# An antibody Fv against an MqsR family toxin

The target, a type II toxin-antitoxin system MqsR family toxin, poses a mixed chemical problem. Its surface sets lysines and glutamates beside aromatic rings and exposed strand backbone. A binder must cover the greasy parts while offering partners to the charged and polar groups it takes out of water.

Target: MLNLEIPNDALVMLQKLMDENKFEFAPRSKSHVISSLAKVIIENLTINDFKEFGFDHNGSRDLVFIFISDDDVQYYIKFKFLNNGEIVKFISFHEVEYK

Starting Fv: VH: QVQLQESGPGLVAPSQSLSITCTVSGFSLTLDSVNWVRQPPGKGLEWLGMIDADGDTDYNSALKSRLSISKDNSKSQVFLKMNSLHTDDTARYYCARVEQGLSDYWGQGTTVTVSS VL: DIVLTQSPASLSASVGETVTITCRASGNIYNLLAWYQQKQGKSPQLLVYYASSLADGVPSRFSGSGSGTQYSLKINSLQPDDFGSYYCQHVFSPYTFGGGTKLEIK

Here is the predicted structure of the unmutated complex.
């Protein structure tokens, strides 16, 4: 059984739920990709793409994961699980901007 | 090379507010989080709060009502504000880069003394 | 919130000895724990991450171990440069530190 507090297990569950179309985007999420592209980006993630734990504005202290995809266009991907791991909520899913 | 430098007021009166600026170089605030940590004289490290790349924050529950962390990505600066200072807030204040939950680079810290 | 309890609060040891410092978590933290070293008058430095991995440049005489709620930092063949304080930290929200262990070299 996966432990969704561990980044590697969180990645495995993220990939599973994306395949099952069990995901949603937060209303405030910054620019994001269409679902078919999101699935490709998530499918290609590895644990080396785990960046850090993050935060949600709601103050719930939910466990939030941040991955940065490793390709020509990097994506900042920030998500948490809902309903005890039944669905993924993307807080952010956008291209990384370097300044 | 990653560097962080804290700049603060030195001496502040009780009941006033503290503002500290962390200026960073060698990494981007659009990718990495920054921790704020303090250390009272002769005491241990106390986590204050953290701001992530998106600008979302979390704070030490005991201090949350008095703390505010913000940043300006284009200036490579992170700001700590603490209101309603007490003499117990006398400490050395650090900022640190966070990568994968780890504070891997620290500033030298700035000492703030809260005294009348 | 997770509470980290370090022990001992202080200890004295001679050069060449082996010491062990412990960090107990109030709940399972799944090896999401770091150790920091703070030498007198200096900023803290990352020593161990994810319970057992050494940060770059850290001598192999340092080792971290543990799982679940019990974690340890071991220093073999203690050197004068090891004097200072050691802190464990939970490395996800909230990012709480342990109370610290002050290591004094005789």
């Amino acid at each position: 059984m996966l432990n969704l507090e561990i980044p590697n297990d969180a990645l495995v569950m993220l990939q599973k739920l994306m395949d099952e179309n069990k995901f949603e985007f937060a209303p405030r999420s910054k620019s994001h990709v269409i679902s078919s592209l999101a699935k490709v980006i998530i499918e290609n993630l590895t644990i080396n793409d785990f960046k850090e734990f993050g935060f949600d504005h709601n103050g719930s202290r939910d466990l939030v994961f941040i991955f940065i995809s490793d390709d020509d266009v990097q994506y900042y991907i920030k998500f948490k699980f809902l309903n005890n791991g039944e669905i993924v909520k993307f807080i952010s899913f956008h291209e990384v901007e370097y300044k | 090379q990653v560097q962080l430098q804290e700049s603060g007021p030195g001496l502040v009166a009780p009941s006033q507010s503290l503002s500290i600026t962390c200026t960073v170089s060698g990494f981007s605030l659009t990718l990495d989080s920054v921790n704020w940590v303090r250390q009272p004289p002769g005491k241990g490290l106390e986590w204050l709060g953290m701001i992530d790349a998106d600008g979302d924050t979390d704070y030490n529950s005991a201090l949350k009502s008095r703390l505010s962390i913000s940043k300006d990505n284009s200036k490579s600066q992170v700001f700590l504000k603490m209101n309603s200072l007490h003499t117990d807030d006398t400490a050395r204040y650090y900022c640190a880069r966070v990568e994968q939950g780890l504070s891997d680079y620290w500033g030298q810290g700035t000492t703030v003394t809260v005294s009348s | 919130d997770i509470v980290l309890t370090q022990s001992p609060a202080s200890l004295s040891a001679s050069v060449g000895e082996t010491v062990t410092i412990t960090c107990r978590a109030s709940g399972n933290i799944y090896n999401l724990l770091a150790w920091y070293q703070q030498k007198q008058g200096k900023s803290p430095q990352l020593l161990v991450y994810y319970a057992s991995s050494l940060a770059d440049g850290v001598p192999s005489r340092f080792s971290g171990s543990g799982s679940g709620t019990q974690y340890s930092l071991k220093i073999n063949s203690l050197q004068p440069d090891d004097f200072g304080s050691y802190y464990c930290q939970h490395v996800f929200s909230p990012y709480t530190f342990g109370g610290g262990t002050k290591l004094e070299i005789k």

All structures and effects on binding are computed by a model, and none is measured. Binder residues carry H: for the heavy chain or L: for the light chain, and unprefixed residues belong to the target. Numbering is sequential along each chain, without an antibody numbering scheme. Each step is compared with the parent, the best design so far.

## CDR-H2 and the surrounding loops

Problem 1. What does H:V98→T/L:S93→D do to the starting design?

Solution. The variant underperforms badly in silico. In the parent, H:V98 in CDR-H3 grazes E52, and L:S93 in CDR-L3 rests on F55. The variant has no reliable pose, so its contacts are unknown. A carboxylate beside a phenyl ring may be costly, but this step cannot separate the replacements.

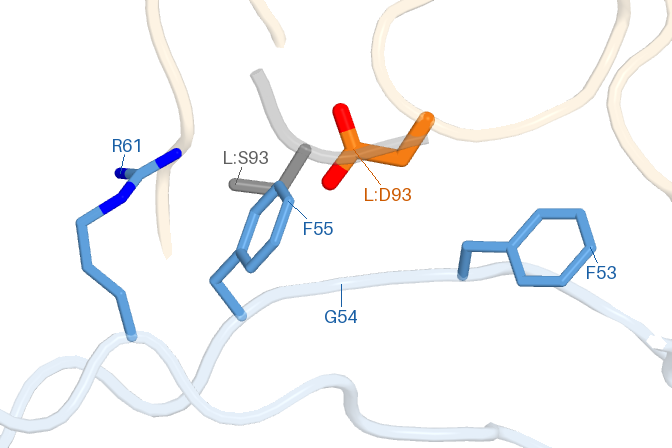
L:S93→D near F53, G54, F55 and R61, with the old side chain gray, the new one orange and target residues blue. Only one of the repeated predictions is pictured each time, with dashes for its possible hydrogen bonds; the discussion ignores those that don't recur across predictions.

Problem 2. How does H:D54→S fare in CDR-H2?

Solution. It is less likely to bind, by the model. H:D54 forms salt bridges with K30 and K78, hydrogen-bonds to S92 and H94, and lies against Y76. Serine yields no dependable pose. It is shorter and neutral, so it probably leaves the lysines short of a countercharge.

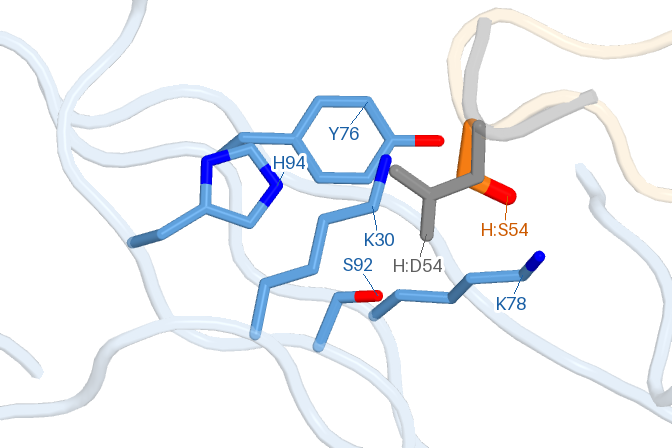
H:D54→S laid onto the parent's pose, with K30, Y76, K78, S92 and H94.

Problem 3. What follows from H:G55→T/L:Y95→D?

Solution. The pair underperforms in silico. H:G55 has no lasting target contact, while L:Y95 packs against F55, and the model cannot place the variant with confidence. Trading an aromatic partner of F55 for a charge could be responsible, as could putting a branched residue where CDR-H2 has a flexible glycine.

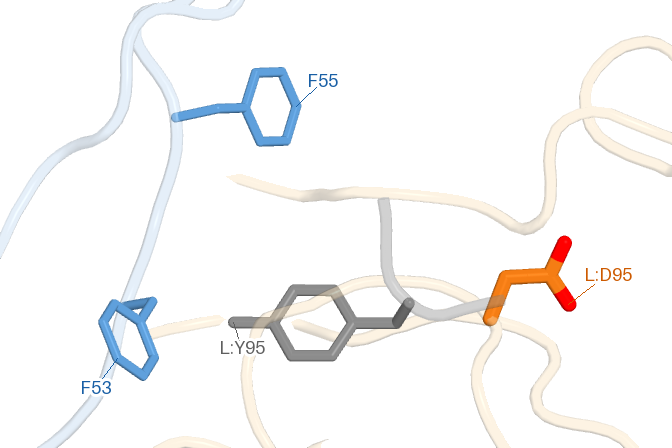
L:Y95→D beside F53 and F55.

Problem 4. What is the effect of H:V98→I?

Solution. The model rates binding less likely. Valine only brushes E52, and isoleucine gives no trustworthy pose. So faint a contact does not explain the loss, though the base of CDR-H3 may lack room for a larger side chain.

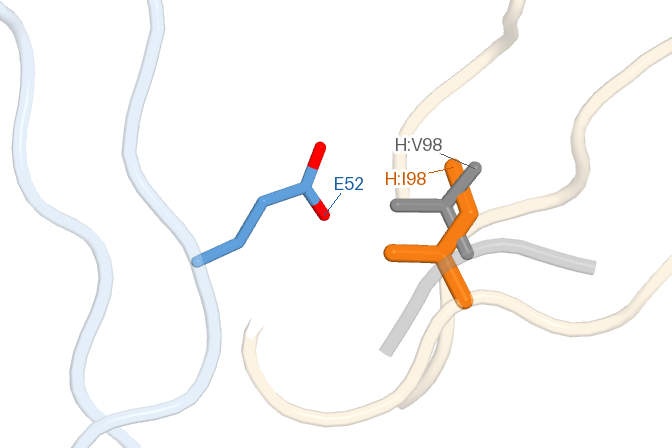
H:V98→I next to E52.

Problem 5. How does H:D52→Y/H:D54→A compare with the parent?

Solution. In silico, it underperforms. H:D52 pairs with K78, packs on F55 and hydrogen-bonds to the F55 backbone, while H:D54 serves K30, K78, S92 and H94. No firm pose emerges without them. Neither tyrosine nor alanine can balance a lysine's charge, a plausible cause that cannot be assigned to one position.

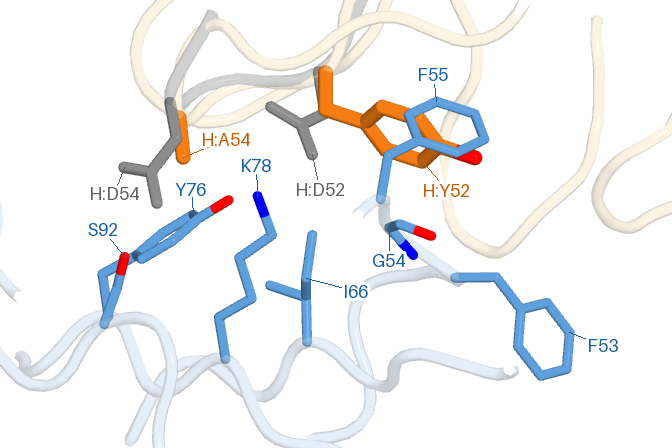
H:D54→A/H:D52→Y laid onto the parent's pose, with F53, G54, F55, I66, Y76, K78 and S92.

Problem 6. What comes of H:D54→E/H:E99→D/L:S93→L?

Solution. This variant is less likely to bind, by the model. Its pose is uncertain, although every charge is kept. The acid facing K30 and K78 grows longer, the acid paired with K51 grows shorter, and the serine on F55 becomes bulkier. Reach may matter as well as charge, but none of the replacements is isolated.

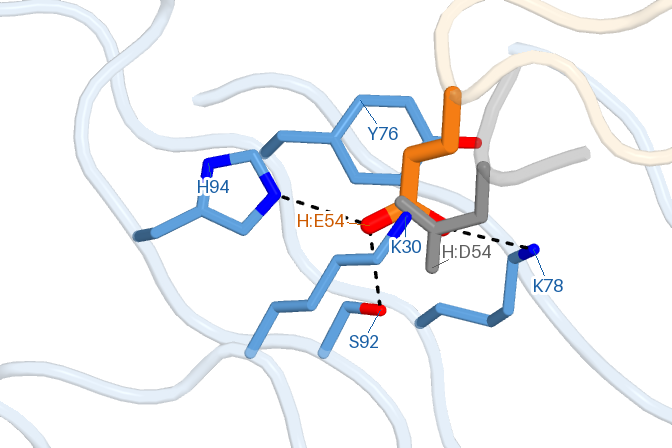
H:D54→E among K30, Y76, K78, S92 and H94.

## The F55 patch and the target's N-terminus

Problem 7. Where does H:M50→E/L:P94→W leave the design?

Solution. It underperforms by a wide margin in silico. H:M50 in CDR-H2 covers F55, and L:P94 in CDR-L3 lies against R61. The variant has no convincing pose. Glutamate may bring an unpartnered charge to the ring, and tryptophan may crowd or reshape a loop that held a rigid proline.

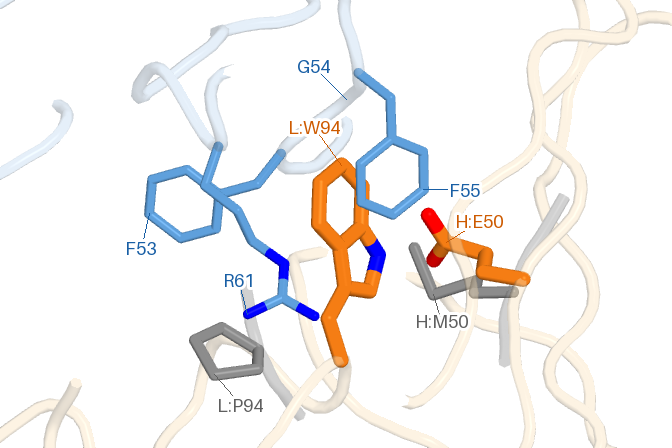
L:P94→W/H:M50→E laid onto the parent's pose, near F53, G54, F55 and R61.

Problem 8. What happens with H:A53→W/L:Y30→H?

Solution. Binding becomes much less likely, by the model. H:A53 sits against Y76, and L:Y30 in CDR-L1 against N3 and E5. No pose is well supported afterward. Tryptophan might overfill the space between H:D52 and H:D54, though the smaller, more polar histidine could also contribute.

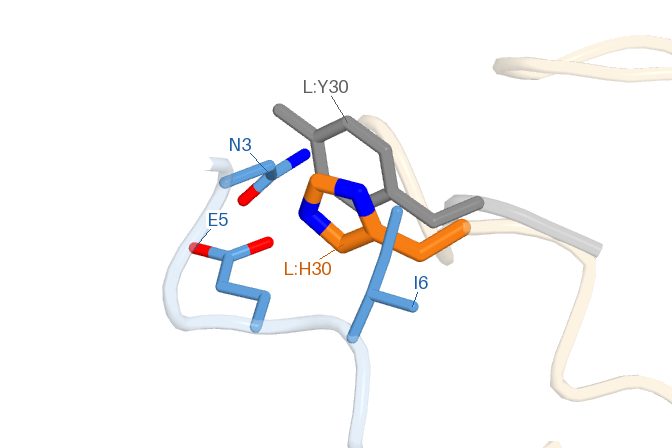
L:Y30→H laid onto the parent's pose, beside N3, E5 and I6.

## Along the strand from K51 to F55

Problem 9. What does H:Q100→K/L:Y30→F/L:F92→V bring?

Solution. It outperforms the parent in silico and takes its place. H:K100 in CDR-H3 keeps the packing on F50 and the backbone-to-backbone hydrogen bond with K51. It gives up glutamine's packing on K51 and hydrogen bond to the F50 backbone, and H:E99 loses its salt bridge to K51. L:F30 still meets N3 and E5, and L:V92 still meets F53 and L63. These contacts do not account for the gain, which belongs to the set as a whole.

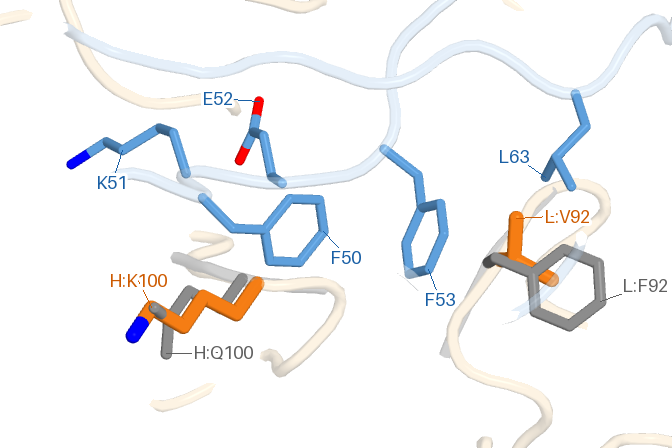
H:Q100→K/L:F92→V with F50, K51, E52, F53 and L63.

Problem 10. How does the design respond to H:D58→G in CDR-H2?

Solution. The result is more likely to bind, by the model, and becomes the parent. Aspartate packs on F55 and R61 and forms a salt bridge with R61, whereas glycine scarcely reaches F55. The hydrogen bonds from H:Y59 and H:S61 to R61 also go, as does the H:D56 salt bridge to R28, while H:E99 regains K51. Perhaps the arginine contacts are worth little, or removing an acid beside F55 lets the interface settle.

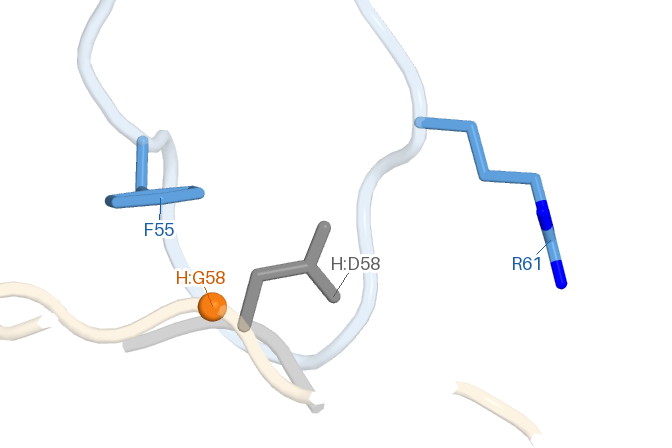
H:D58→G near F55 and R61.

Problem 11. What is the outcome of H:K100→F/L:F30→Y?

Solution. The variant falls far below the parent in silico. H:F100 retains the backbone bond with K51 and packs on F50, which lysine does not do in this parent. L:Y30 keeps N3 and E5 but loses I6. Elsewhere, H:E99 parts from K51 and L:V92 from F53. The aromatic contact may come at the price of a poorer fit along the strand.

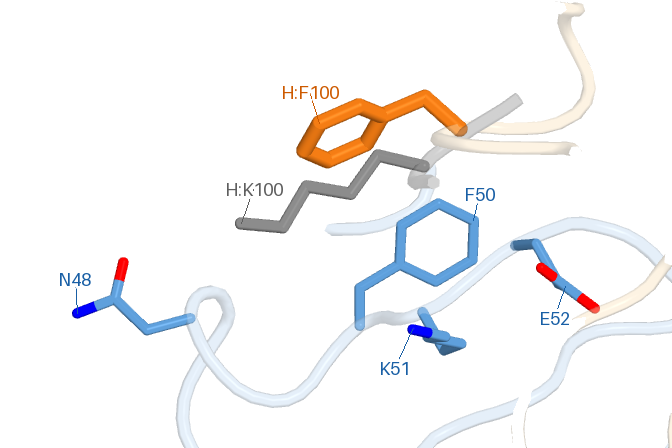
H:K100→F with N48, F50, K51 and E52.

Problem 12. How does H:G101→N/H:S103→F perform in CDR-H3?

Solution. It is far more likely to bind, by the model, and is carried forward. Glycine hardly meets K51 and E52, whereas H:N101 packs on E52 and F53 and hydrogen-bonds to the F53 backbone. Position H:103 has no stable target contact before or after.

The pose shifts, bringing H:V98 against E52, L:Y49 against M1 and L:V92 against G54. Meanwhile H:M50 and H:D56 leave F55, and L:F30 leaves N3. A short amide suits an exposed strand edge, so asparagine is an appealing explanation, but H:F103 could help by shaping the loop.

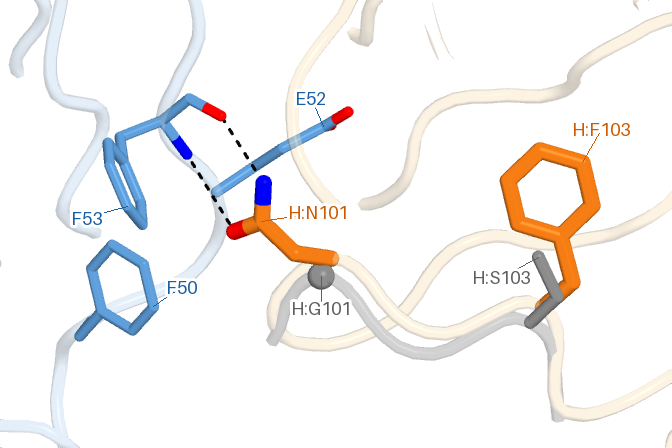
H:G101→N/H:S103→F with F50, E52 and F53.

## The light-chain rim

Problem 13. What does L:F30→Y do by itself?

Solution. The model sees about the same likelihood of binding, and the parent stays. Tyrosine packs on I6, which phenylalanine only skims, while L:Y49 loses M1. The hydroxyl seems to matter little here. That casts suspicion on H:K100→F in step 11, although the parent there is different.

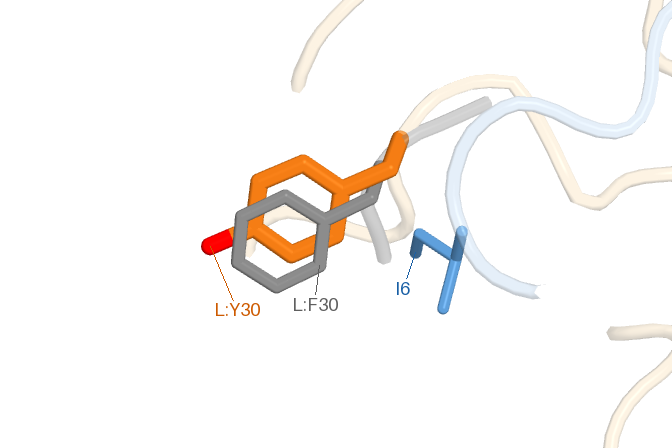
L:F30→Y beside I6.

Problem 14. What about L:S53→T in CDR-L2?

Solution. It performs on a par with the parent in silico and is not kept. Neither side chain holds a target contact, so the added methyl probably has little to act on. L:Y49 again leaves M1, suggesting that this contact is dispensable.

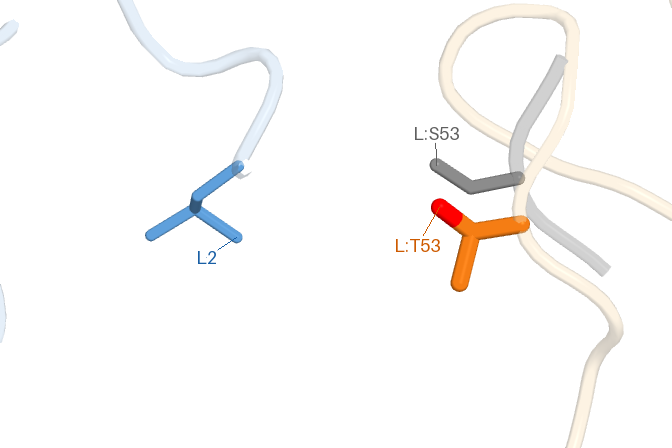
L:S53→T near target residue L2.

## The heavy-chain loops

Problem 15. What results from H:G58→R/H:V98→P?

Solution. Predicted binding is essentially unchanged, so the parent remains. Glycine grazes H57, whereas arginine hydrogen-bonds to the F55 backbone. Proline has less contact with E52 than valine, and the H:E99 salt bridge to K51 and L:Y49 packing on M1 disappear. Gains and losses may cancel, or each may be small.

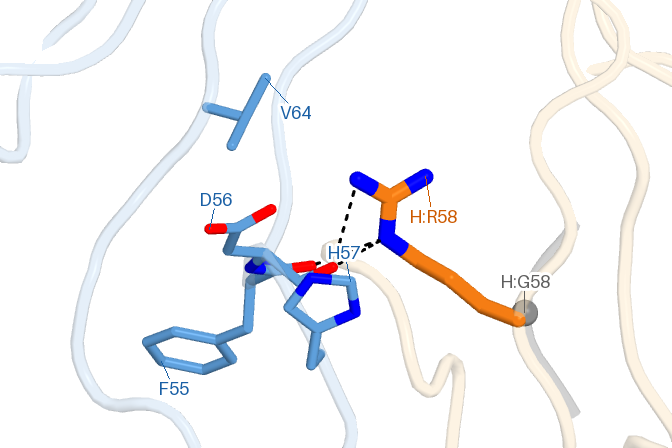
H:G58→R with F55, D56, H57 and V64.

Problem 16. How does H:D52→N/H:G58→V/H:L102→F turn out?

Solution. It underperforms severely in silico. In the parent, H:D52 pairs with K78, H:G58 lies lightly by H57, and H:L102 packs on M1. The variant cannot be placed reliably. Asparagine keeps aspartate's shape without its charge, which could weaken the hold on K78, but the added bulk at the other positions may also count.

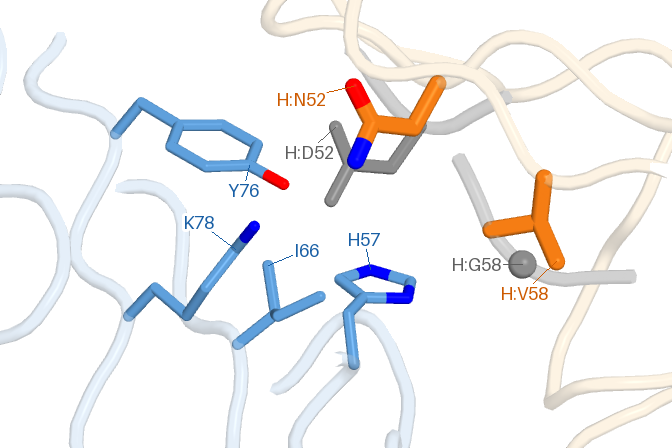
H:D52→N/H:G58→V with H57, I66, Y76 and K78.

Problem 17. What does H:K100→R/H:N101→R do at the strand edge?

Solution. By the model, it is much less likely to bind. H:R100 loses lysine's packing on F50 and backbone bond with K51. H:R101 reaches F50 but abandons E52 and F53, including the backbone hydrogen bond.

The pose moves, restoring H:M50 to F55, H:D56 to R28 and L:F30 to N3. It also removes the packing of H:D54 on K78, H:V98 on E52 and L:Y49 on M1. The large, charged arginines seem to pull CDR-H3 off the strand, and the regained contacts do not compensate.

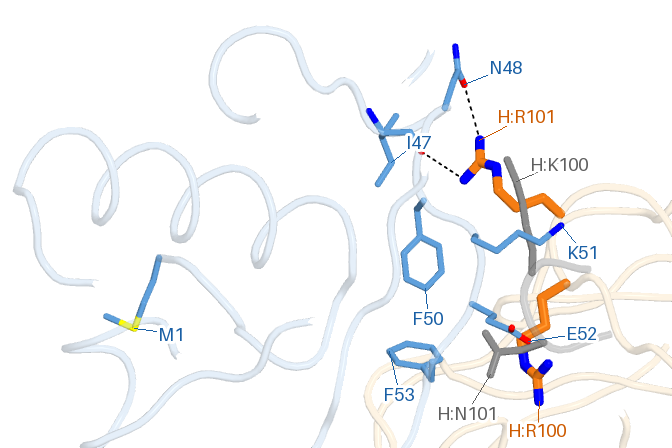
H:K100→R/H:N101→R with M1, I47, N48, F50, K51, E52 and F53.

## The whole interface

The best design comes from step 12 and carries H:D58→G/H:Q100→K/H:G101→N/H:S103→F/L:Y30→F/L:F92→V. It far outperforms the start in silico, with a confidently predicted interface.

Final Fv: VH: QVQLQESGPGLVAPSQSLSITCTVSGFSLTLDSVNWVRQPPGKGLEWLGMIDADGDTGYNSALKSRLSISKDNSKSQVFLKMNSLHTDDTARYYCARVEKNLFDYWGQGTTVTVSS VL: DIVLTQSPASLSASVGETVTITCRASGNIFNLLAWYQQKQGKSPQLLVYYASSLADGVPSRFSGSGSGTQYSLKINSLQPDDFGSYYCQHVVSPYTFGGGTKLEIK

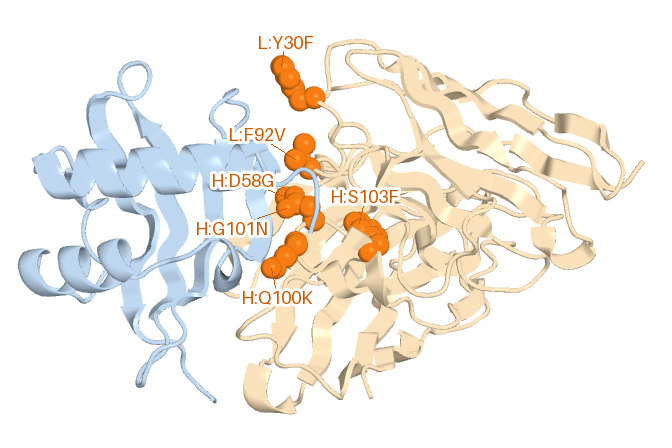
The final complex, with the target pale blue, the binder pale orange and side chains that differ from the start as orange spheres.

## What this target wants

The predictions favor short acidic side chains facing the lysines: H:D54 toward K30 and K78, with H:D52 and H:D56 also toward K78. The evidence is clearest for H:D54, which is replaced alone.

Along the strand, they favor a CDR-H3 that satisfies the target's backbone, with H:K100 bonding to K51 and the small amide of H:N101 to F53. H:D32 and H:E99 balance the charge of K51, while H:S33 and L:Y95 hydrogen-bond to E52. Compact nonpolar residues supply packing, with H:A53 on Y76, H:V98 on E52 and L:V92 across F53, G54 and F55. Glycine is preferred to aspartate at H:58, and the rim accepts either phenylalanine or tyrosine at L:30 and serine or threonine at L:53.

The predictions argue against neutralizing H:D54 or enlarging H:V98. Less certainly, because these replacements come in combinations, they discourage new acids around F55, loss of the H:D52 charge, tryptophan at H:53 or L:94, and aromatic or arginine bulk at the tip of CDR-H3.